Nanobody substitutions against an HTH arsR-type domain-containing protein

The target was an HTH arsR-type domain-containing protein from Alphaproteobacteria.

Target sequence: MQKLFKALASEPRRRILSYLAAEPLTVGEIADNFEMTLPSISRHLALLKEAGLVREQKRGQYVLYSLAKERLADQLYEFLAPFCPDAQRITDERGRKGGRSKARALN

Starting nanobody, numbered sequentially along the chain: QVQLVESGGGLVQAGGSLRLSCAASGFTSNIIIMGWYRQAPGKEREFVAAILVIFGIPYYADSVKGRFTISRDNAKNTVYLQMNSLKPEDTAVYYCAVFLLDTVSGVIVYVYWGQGTQVTVSS

Here is the predicted structure of the unmutated complex.
Amino acid sequence: MQKLFKALASEPRRRILSYLAAEPLTVGEIADNFEMTLPSISRHLALLKEAGLVREQKRGQYVLYSLAKERLADQLYEFLAPFCPDAQRITDERGRKGGRSKARALN
Amino acid sequence: QVQLVESGGGLVQAGGSLRLSCAASGFTSNIIIMGWYRQAPGKEREFVAAILVIFGIPYYADSVKGRFTISRDNAKNTVYLQMNSLKPEDTAVYYCAVFLLDTVSGVIVYVYWGQGTQVTVSS
């Protein structure tokens, strides 16, 4: 949950995920779409892997990265499904116009 | 000023259909999730459906999967909930929710709620 939103907080990581949503890619193929160095892309991929959002598959001398769609779905559902303020806060929010509440403080 | 306006609720017979919409205005490019929750009388607000805006990936509660479809108009920050094969247990106030990622002073997710729209499904 915290790892998910930390991963999504970086614009480069959101873009990497959008490319991987379309098809599996190598680090080099991902880097072709960025003005960043291969080490920087590799660091972002490592953070995404630690968050469980991407997978590695070895194909000979190359590593293919893919979006872990089922893990992403599970993490989002774990956040969304129990997301309700306590009974008092739910009552307080049900009639509000454009109300704002903090869903989760991360960091 | 940030605003969420729901519409499309009403009274419908069991087996019928309704389409809810939620128009979001005053938001910037930081919206990450748009979705729907519902609350029946005497019950806690429960998750119905959401869409992860960046990827267009929808998510559904088990109770509505296969019957409800969430979609989004990217050009207008509007989310829709097509509700088919409605049952009396779908009777509730349906609330639009918008989740916003703020990274200025840390990583904070805010949720904005609409006023709600009543859906009543008669037997």

All structures and binding effects here were computed, not measured, and may be mistaken.

1. F99A removed a CDR3 ring that lay against target Phe79, Leu80 and Phe83. The variant was predicted to destabilize the complex severely, so the starting design remained the template. No reliable pose emerged, probably because alanine left this hydrophobic patch unfilled.

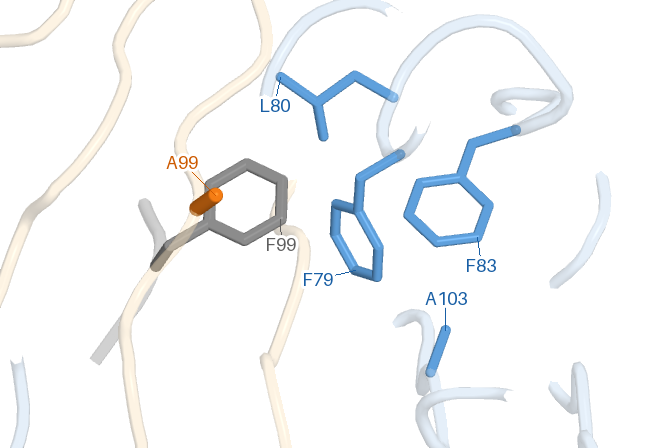
F99A near target Phe79, Leu80 and Phe83, with the old side chain gray, the new one orange and target residues blue. Here and below, any dashes link polar atoms that lie close in one sampled model; only those that persist from model to model count as bonds in the text.

2. V111A trimmed a CDR3 valine that touched target Phe83, Ser101 and Ala103. Predicted binding hardly changed, and the template was kept. Alanine retained the Phe83 contact and a backbone hydrogen bond to Ser101, which may explain the tolerance.

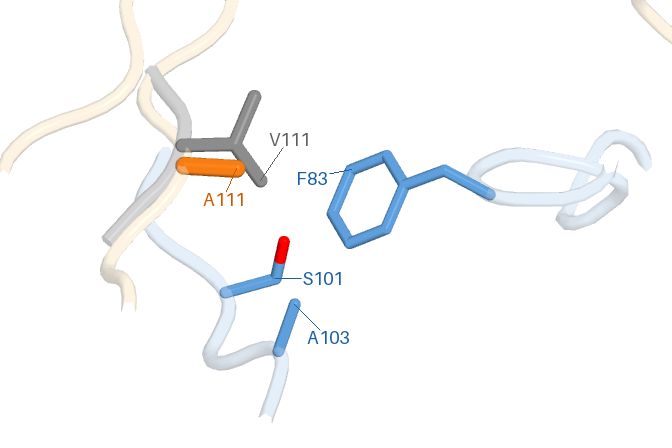
V111A beside target Phe83, Ser101 and Ala103.

3. F55L and I108V shrank a CDR2 residue resting on target Leu17, Ser18 and Leu72, and a CDR3 residue against target Lys102. By the model, this variant was more likely to bind, and it became the template. Leu55 kept Leu17 and Ser18, while Val108 had no persistent partner. Lost contacts do not explain a gain, though the ring may have been crowded.

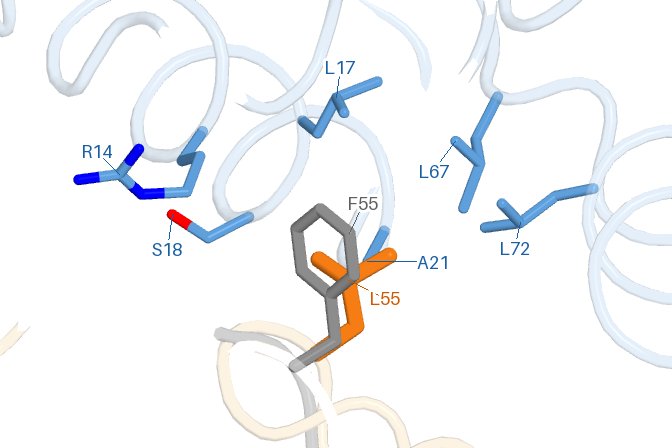
F55L among target Leu17, Ser18 and Leu72.

4. L55Y and T103E replaced that leucine, on target Leu17 and Ser18, and a CDR3 threonine on target Ala9. Strong destabilization was predicted, and both were dropped. The nanobody shifted, with Tyr55 meeting target Leu17, Leu67 and Leu72, and Glu103 forming a salt bridge to target Arg14. Accommodating either the ring or the charge may have cost more than these contacts returned.

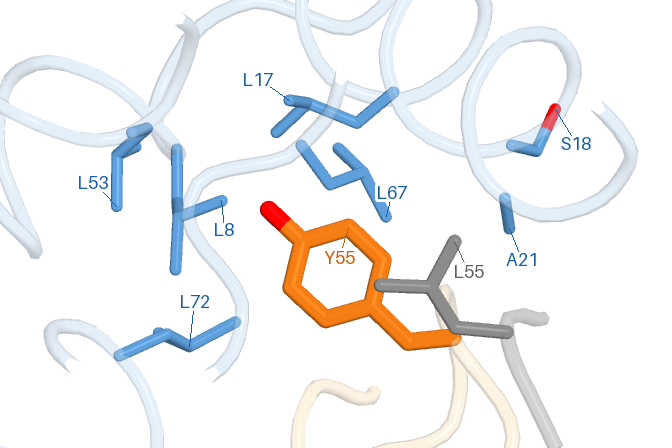
L55Y with target Leu17, Leu67 and Leu72.

5. L55T put a smaller, partly polar residue where leucine met target Leu17 and Ser18. It was predicted to stabilize the complex and entered the template. Thr55 touched target Ala21, and the binder's Ile54 picked up Leu17, suggesting that less bulk let CDR2 settle against this helix.

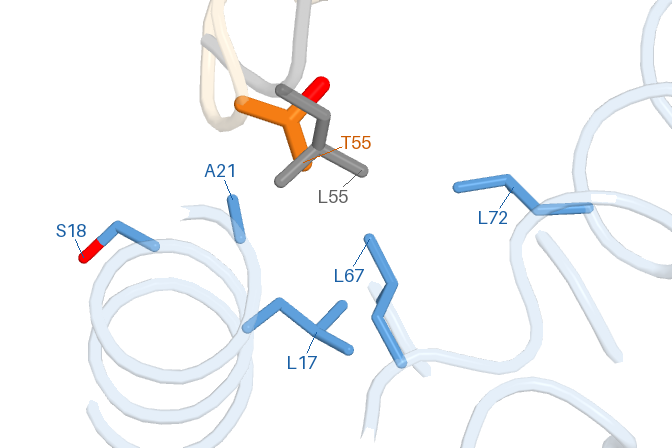
L55T near target Leu17, Ser18 and Ala21.

6. S105E added a charge in CDR3, where serine only grazed target Asn107. The model found binding about as likely as before, so serine stayed. Glutamate made no lasting contact and presumably faced solvent.

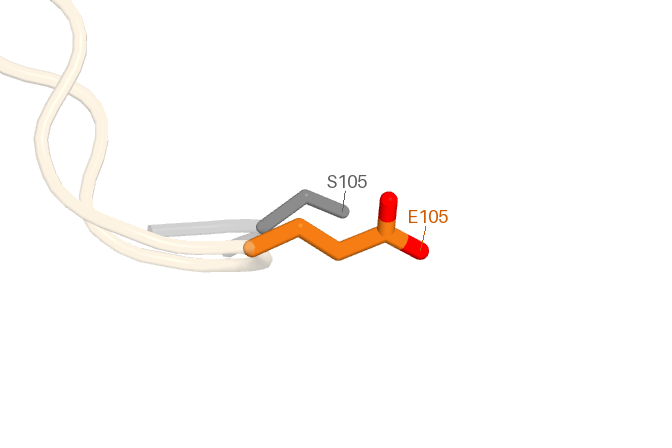
S105E, with no target residue near enough to draw.

7. F99V and V109A reduced two CDR3 side chains. Phe99 had contacted target Phe79, Leu80 and Ala103, and Val109 target Phe5 and Ala103. Modelled binding became far less likely, and the variant was discarded. Val99 reached only Phe79, while Ala109 kept Phe5 but lost a backbone hydrogen bond to target Arg104. Thinner hydrophobic packing was the likely cause, at either site or both.

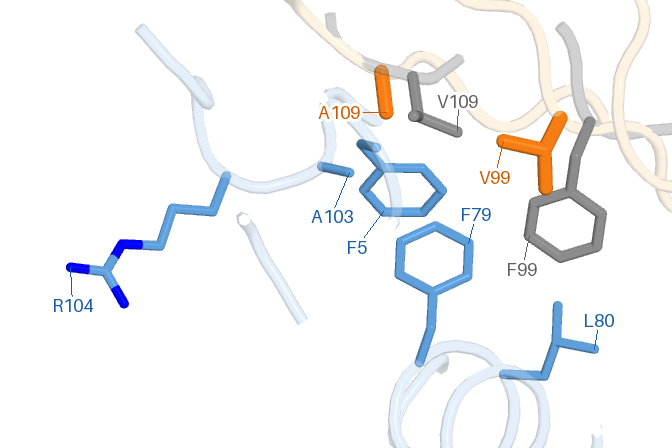
F99V and V109A with target Phe5, Phe79, Leu80 and Ala103.

8. L52Y, L101R and Y110S changed a CDR2 leucine on target Leu72 and Leu76, a CDR3 leucine on target Leu8 and Ala9, and a tyrosine on target Arg100. Together they were predicted to destabilize the complex greatly, and none was retained. The nanobody could not be placed reliably, so there were no contacts to interpret. Extra bulk or charge in the leucines' nonpolar sites was a plausible cause.

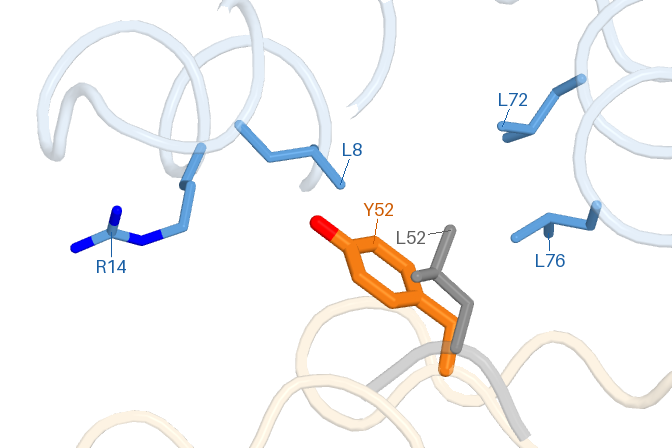
L52Y overlaid on the template's pose, near target Leu72 and Leu76.

9. I54V, I57M and L100I came together. In CDR2, Ile54 lay on target Arg14 and Leu17, and Ile57 brushed target Leu67 and Lys69; Leu100 in CDR3 had no regular partner. The predicted complex was more stable, making this the template. Val54 touched Arg14 and target Ser18, Met57 packed against Lys69, and Ile100 stayed unengaged. Flexible methionine may have suited the lysine's aliphatic stem, but its contribution was not isolated.

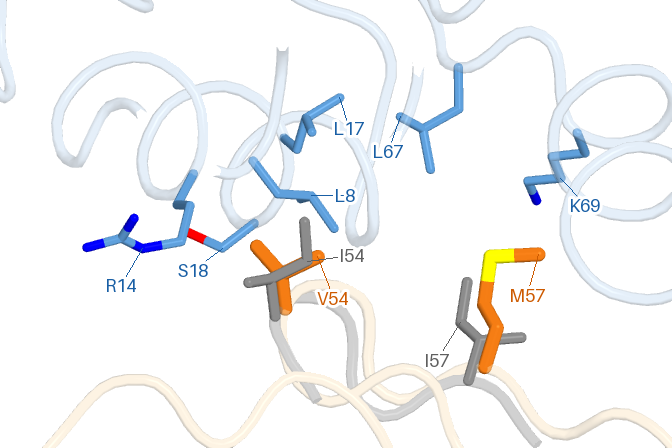
I54V and I57M beside target Arg14, Ser18 and Lys69.

10. S105A and V108T altered a serine clear of the target and a valine now resting on target Lys102. The computed effect was negligible, and the template stood. Ala105 remained free and Thr108 kept Lys102, probably because threonine closely matches valine in shape.

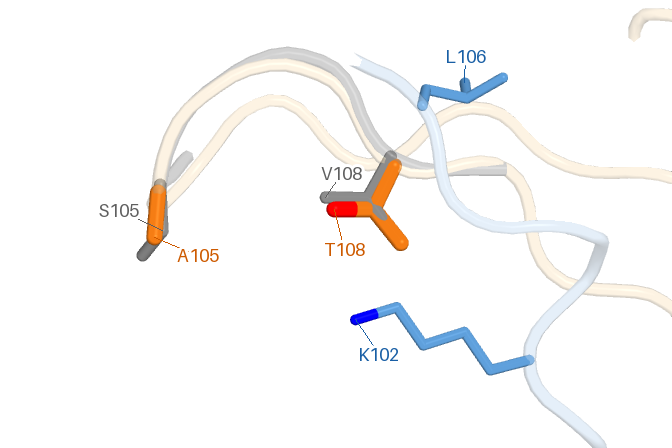
S105A and V108T with target Lys102 and Leu106, the old binder overlaid on the new pose.

11. I32L, F99D and V109I changed a CDR1 contact with target Phe5, the ring on target Phe79, Leu80 and Phe83, and a valine touching target Phe5 and Ile90. The variant was less likely to bind, by the model, and was set aside. In a shifted pose, Leu32 and Ile109 still met Phe5, while Asp99 formed a salt bridge with target Arg89. That pairing may have only partly offset the lost aromatic packing.

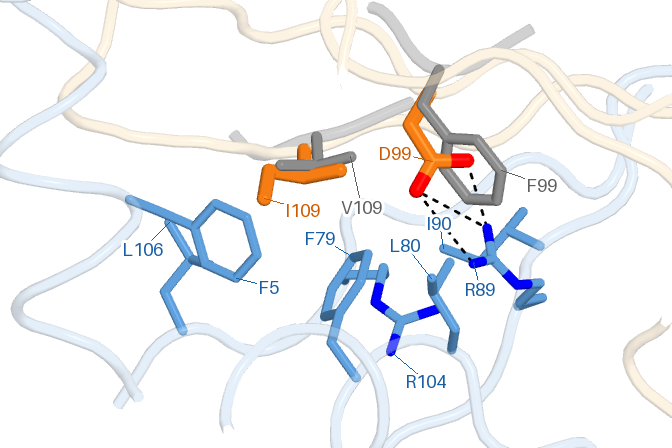
F99D and V109I among target Phe5, Phe79, Leu80 and Arg89.

12. L52H, F99L and S105M replaced the leucine on target Leu72 and Leu76, the ring on target Phe79, Leu80 and Phe83, and the free serine. Predicted stability fell sharply, leaving the template unchanged. No dependable pose was found. Since position 105 tolerated other residues, suspicion fell on polar His52 or the smaller Leu99.

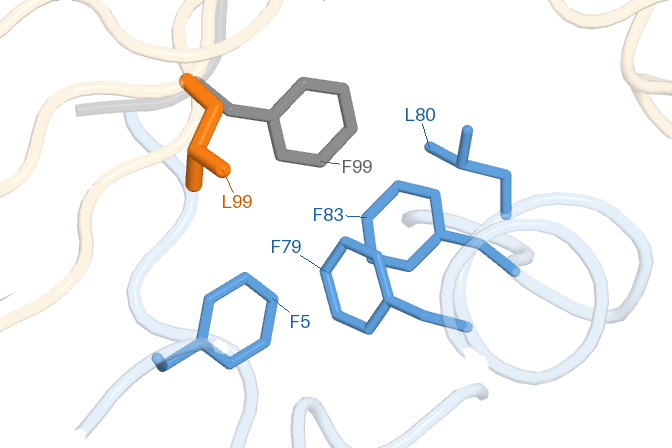
F99L overlaid on the template's pose, near target Phe79, Leu80 and Phe83.

13. S105R, V108T and V111A changed the free serine, the valine on target Lys102 and the valine on target Phe83 and Ala103. They were predicted to be roughly neutral and were not adopted. Arg105 found no partner, Thr108 held Lys102, and Ala111 held Phe83 with a backbone hydrogen bond to target Ser101. The important packing apparently survived.

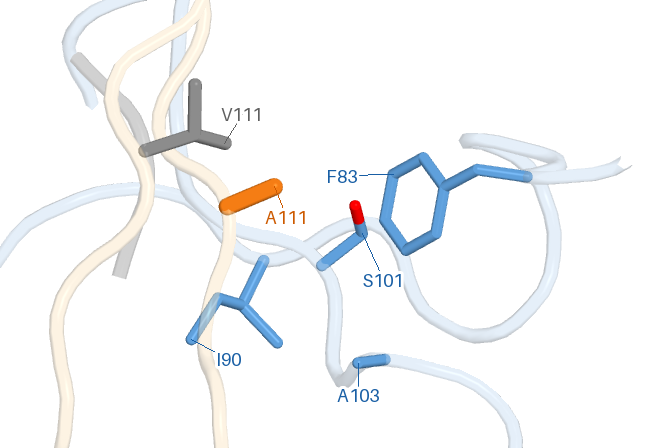
V111A with target Phe83, Ile90, Ser101 and Ala103.

14. L101W enlarged the CDR3 leucine seated on target Leu8 and Ala9. This alone made modelled binding much less likely, so leucine stayed. Tryptophan touched Ala9 and target Arg14 but lost Leu8, and binder Val54, Tyr59 and Thr103 also gave up contacts. The indole was probably too large for the site.

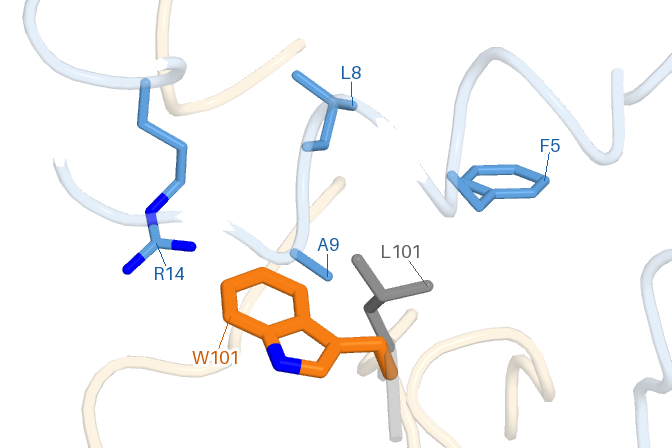
L101W beside target Leu8, Ala9 and Arg14.

15. Y110P put proline where a CDR3 tyrosine leaned on target Lys102. Predicted stability was essentially unchanged, and the template was retained. Pro110 made no sustained contact, and the pose moved, bringing binder Val108 onto target Phe5 and Phe79. This repacking may have compensated for the missing ring.

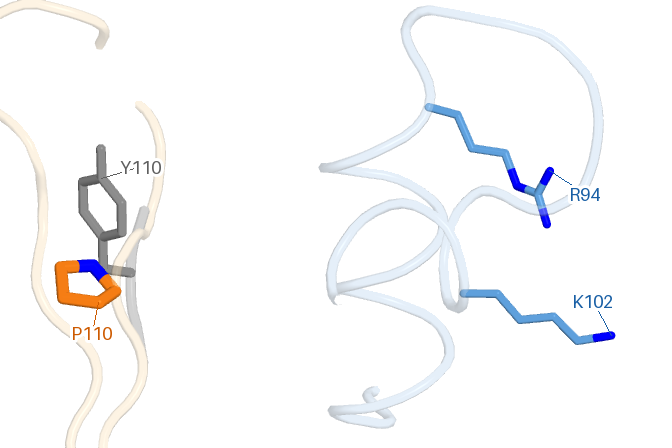
Y110P near target Arg94 and Lys102.

16. V108T, now alone, introduced a hydroxyl at the contact with target Lys102. It made no appreciable difference to predicted binding and was not carried forward. Threonine preserved the contact, consistent with a partly exposed site indifferent to modest polarity.

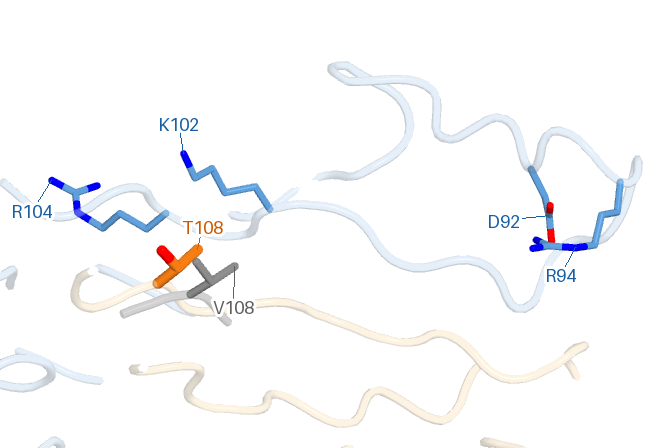
V108T with target Asp92, Arg94, Lys102 and Arg104.

17. N30W and V109I enlarged a CDR1 asparagine that skimmed target Arg14 and the valine against target Phe5 and Ile90. The pair was predicted to destabilize the complex substantially and was rejected. Trp30 lay on Arg14, Ile109 exchanged Ile90 for target Phe79, and binder Val54 lost target Ser18. Crowding at either site was possible, but the contacts did not settle the cause.

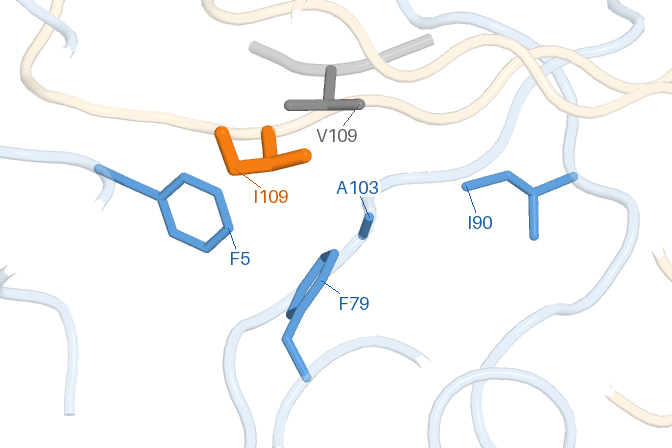
V109I among target Phe5, Phe79 and Ile90.

The best design was variant 9, carrying I54V, F55T, I57M, L100I and I108V relative to the start. By the model, it was far more likely to bind than the starting nanobody, and its interface was predicted with confidence.

Final sequence: QVQLVESGGGLVQAGGSLRLSCAASGFTSNIIIMGWYRQAPGKEREFVAAILVVTGMPYYADSVKGRFTISRDNAKNTVYLQMNSLKPEDTAVYYCAVFILDTVSGVVVYVYWGQGTQVTVSS

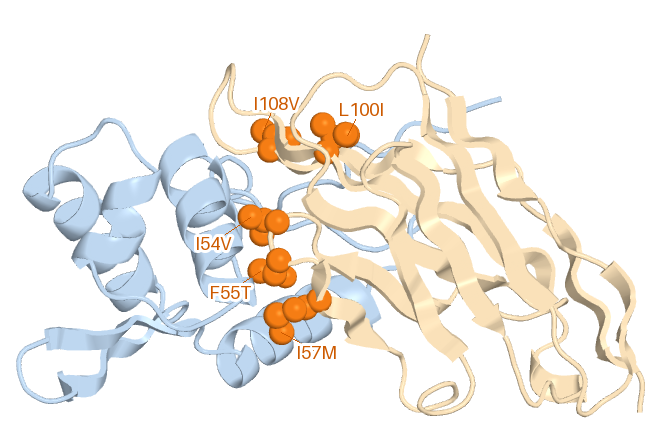
The final complex, with the target pale blue, the binder pale orange and side chains that differ from the start as orange spheres.

The predictions favored a hydrophobic binder surface fitted closely to the target's helices. Binder Phe99 covered target Phe79, Leu80 and Phe83, supported by framework Tyr37, Phe47 and Trp113, and every variant lacking that ring fared worse. Against target Leu8 and Ala9, binder position 101 favored leucine over tryptophan. Binder Leu52 and Val109 also seemed worth keeping, although they were changed only in combinations.

In CDR2, the predictions favored a small threonine at 55, with Val54 and Met57 supported only as part of a group. Binder positions 105, 108, 110 and 111 were comparatively permissive. The changes to avoid were those that hollowed out the hydrophobic contacts or pushed bulk or charge into them, even when a new salt bridge formed.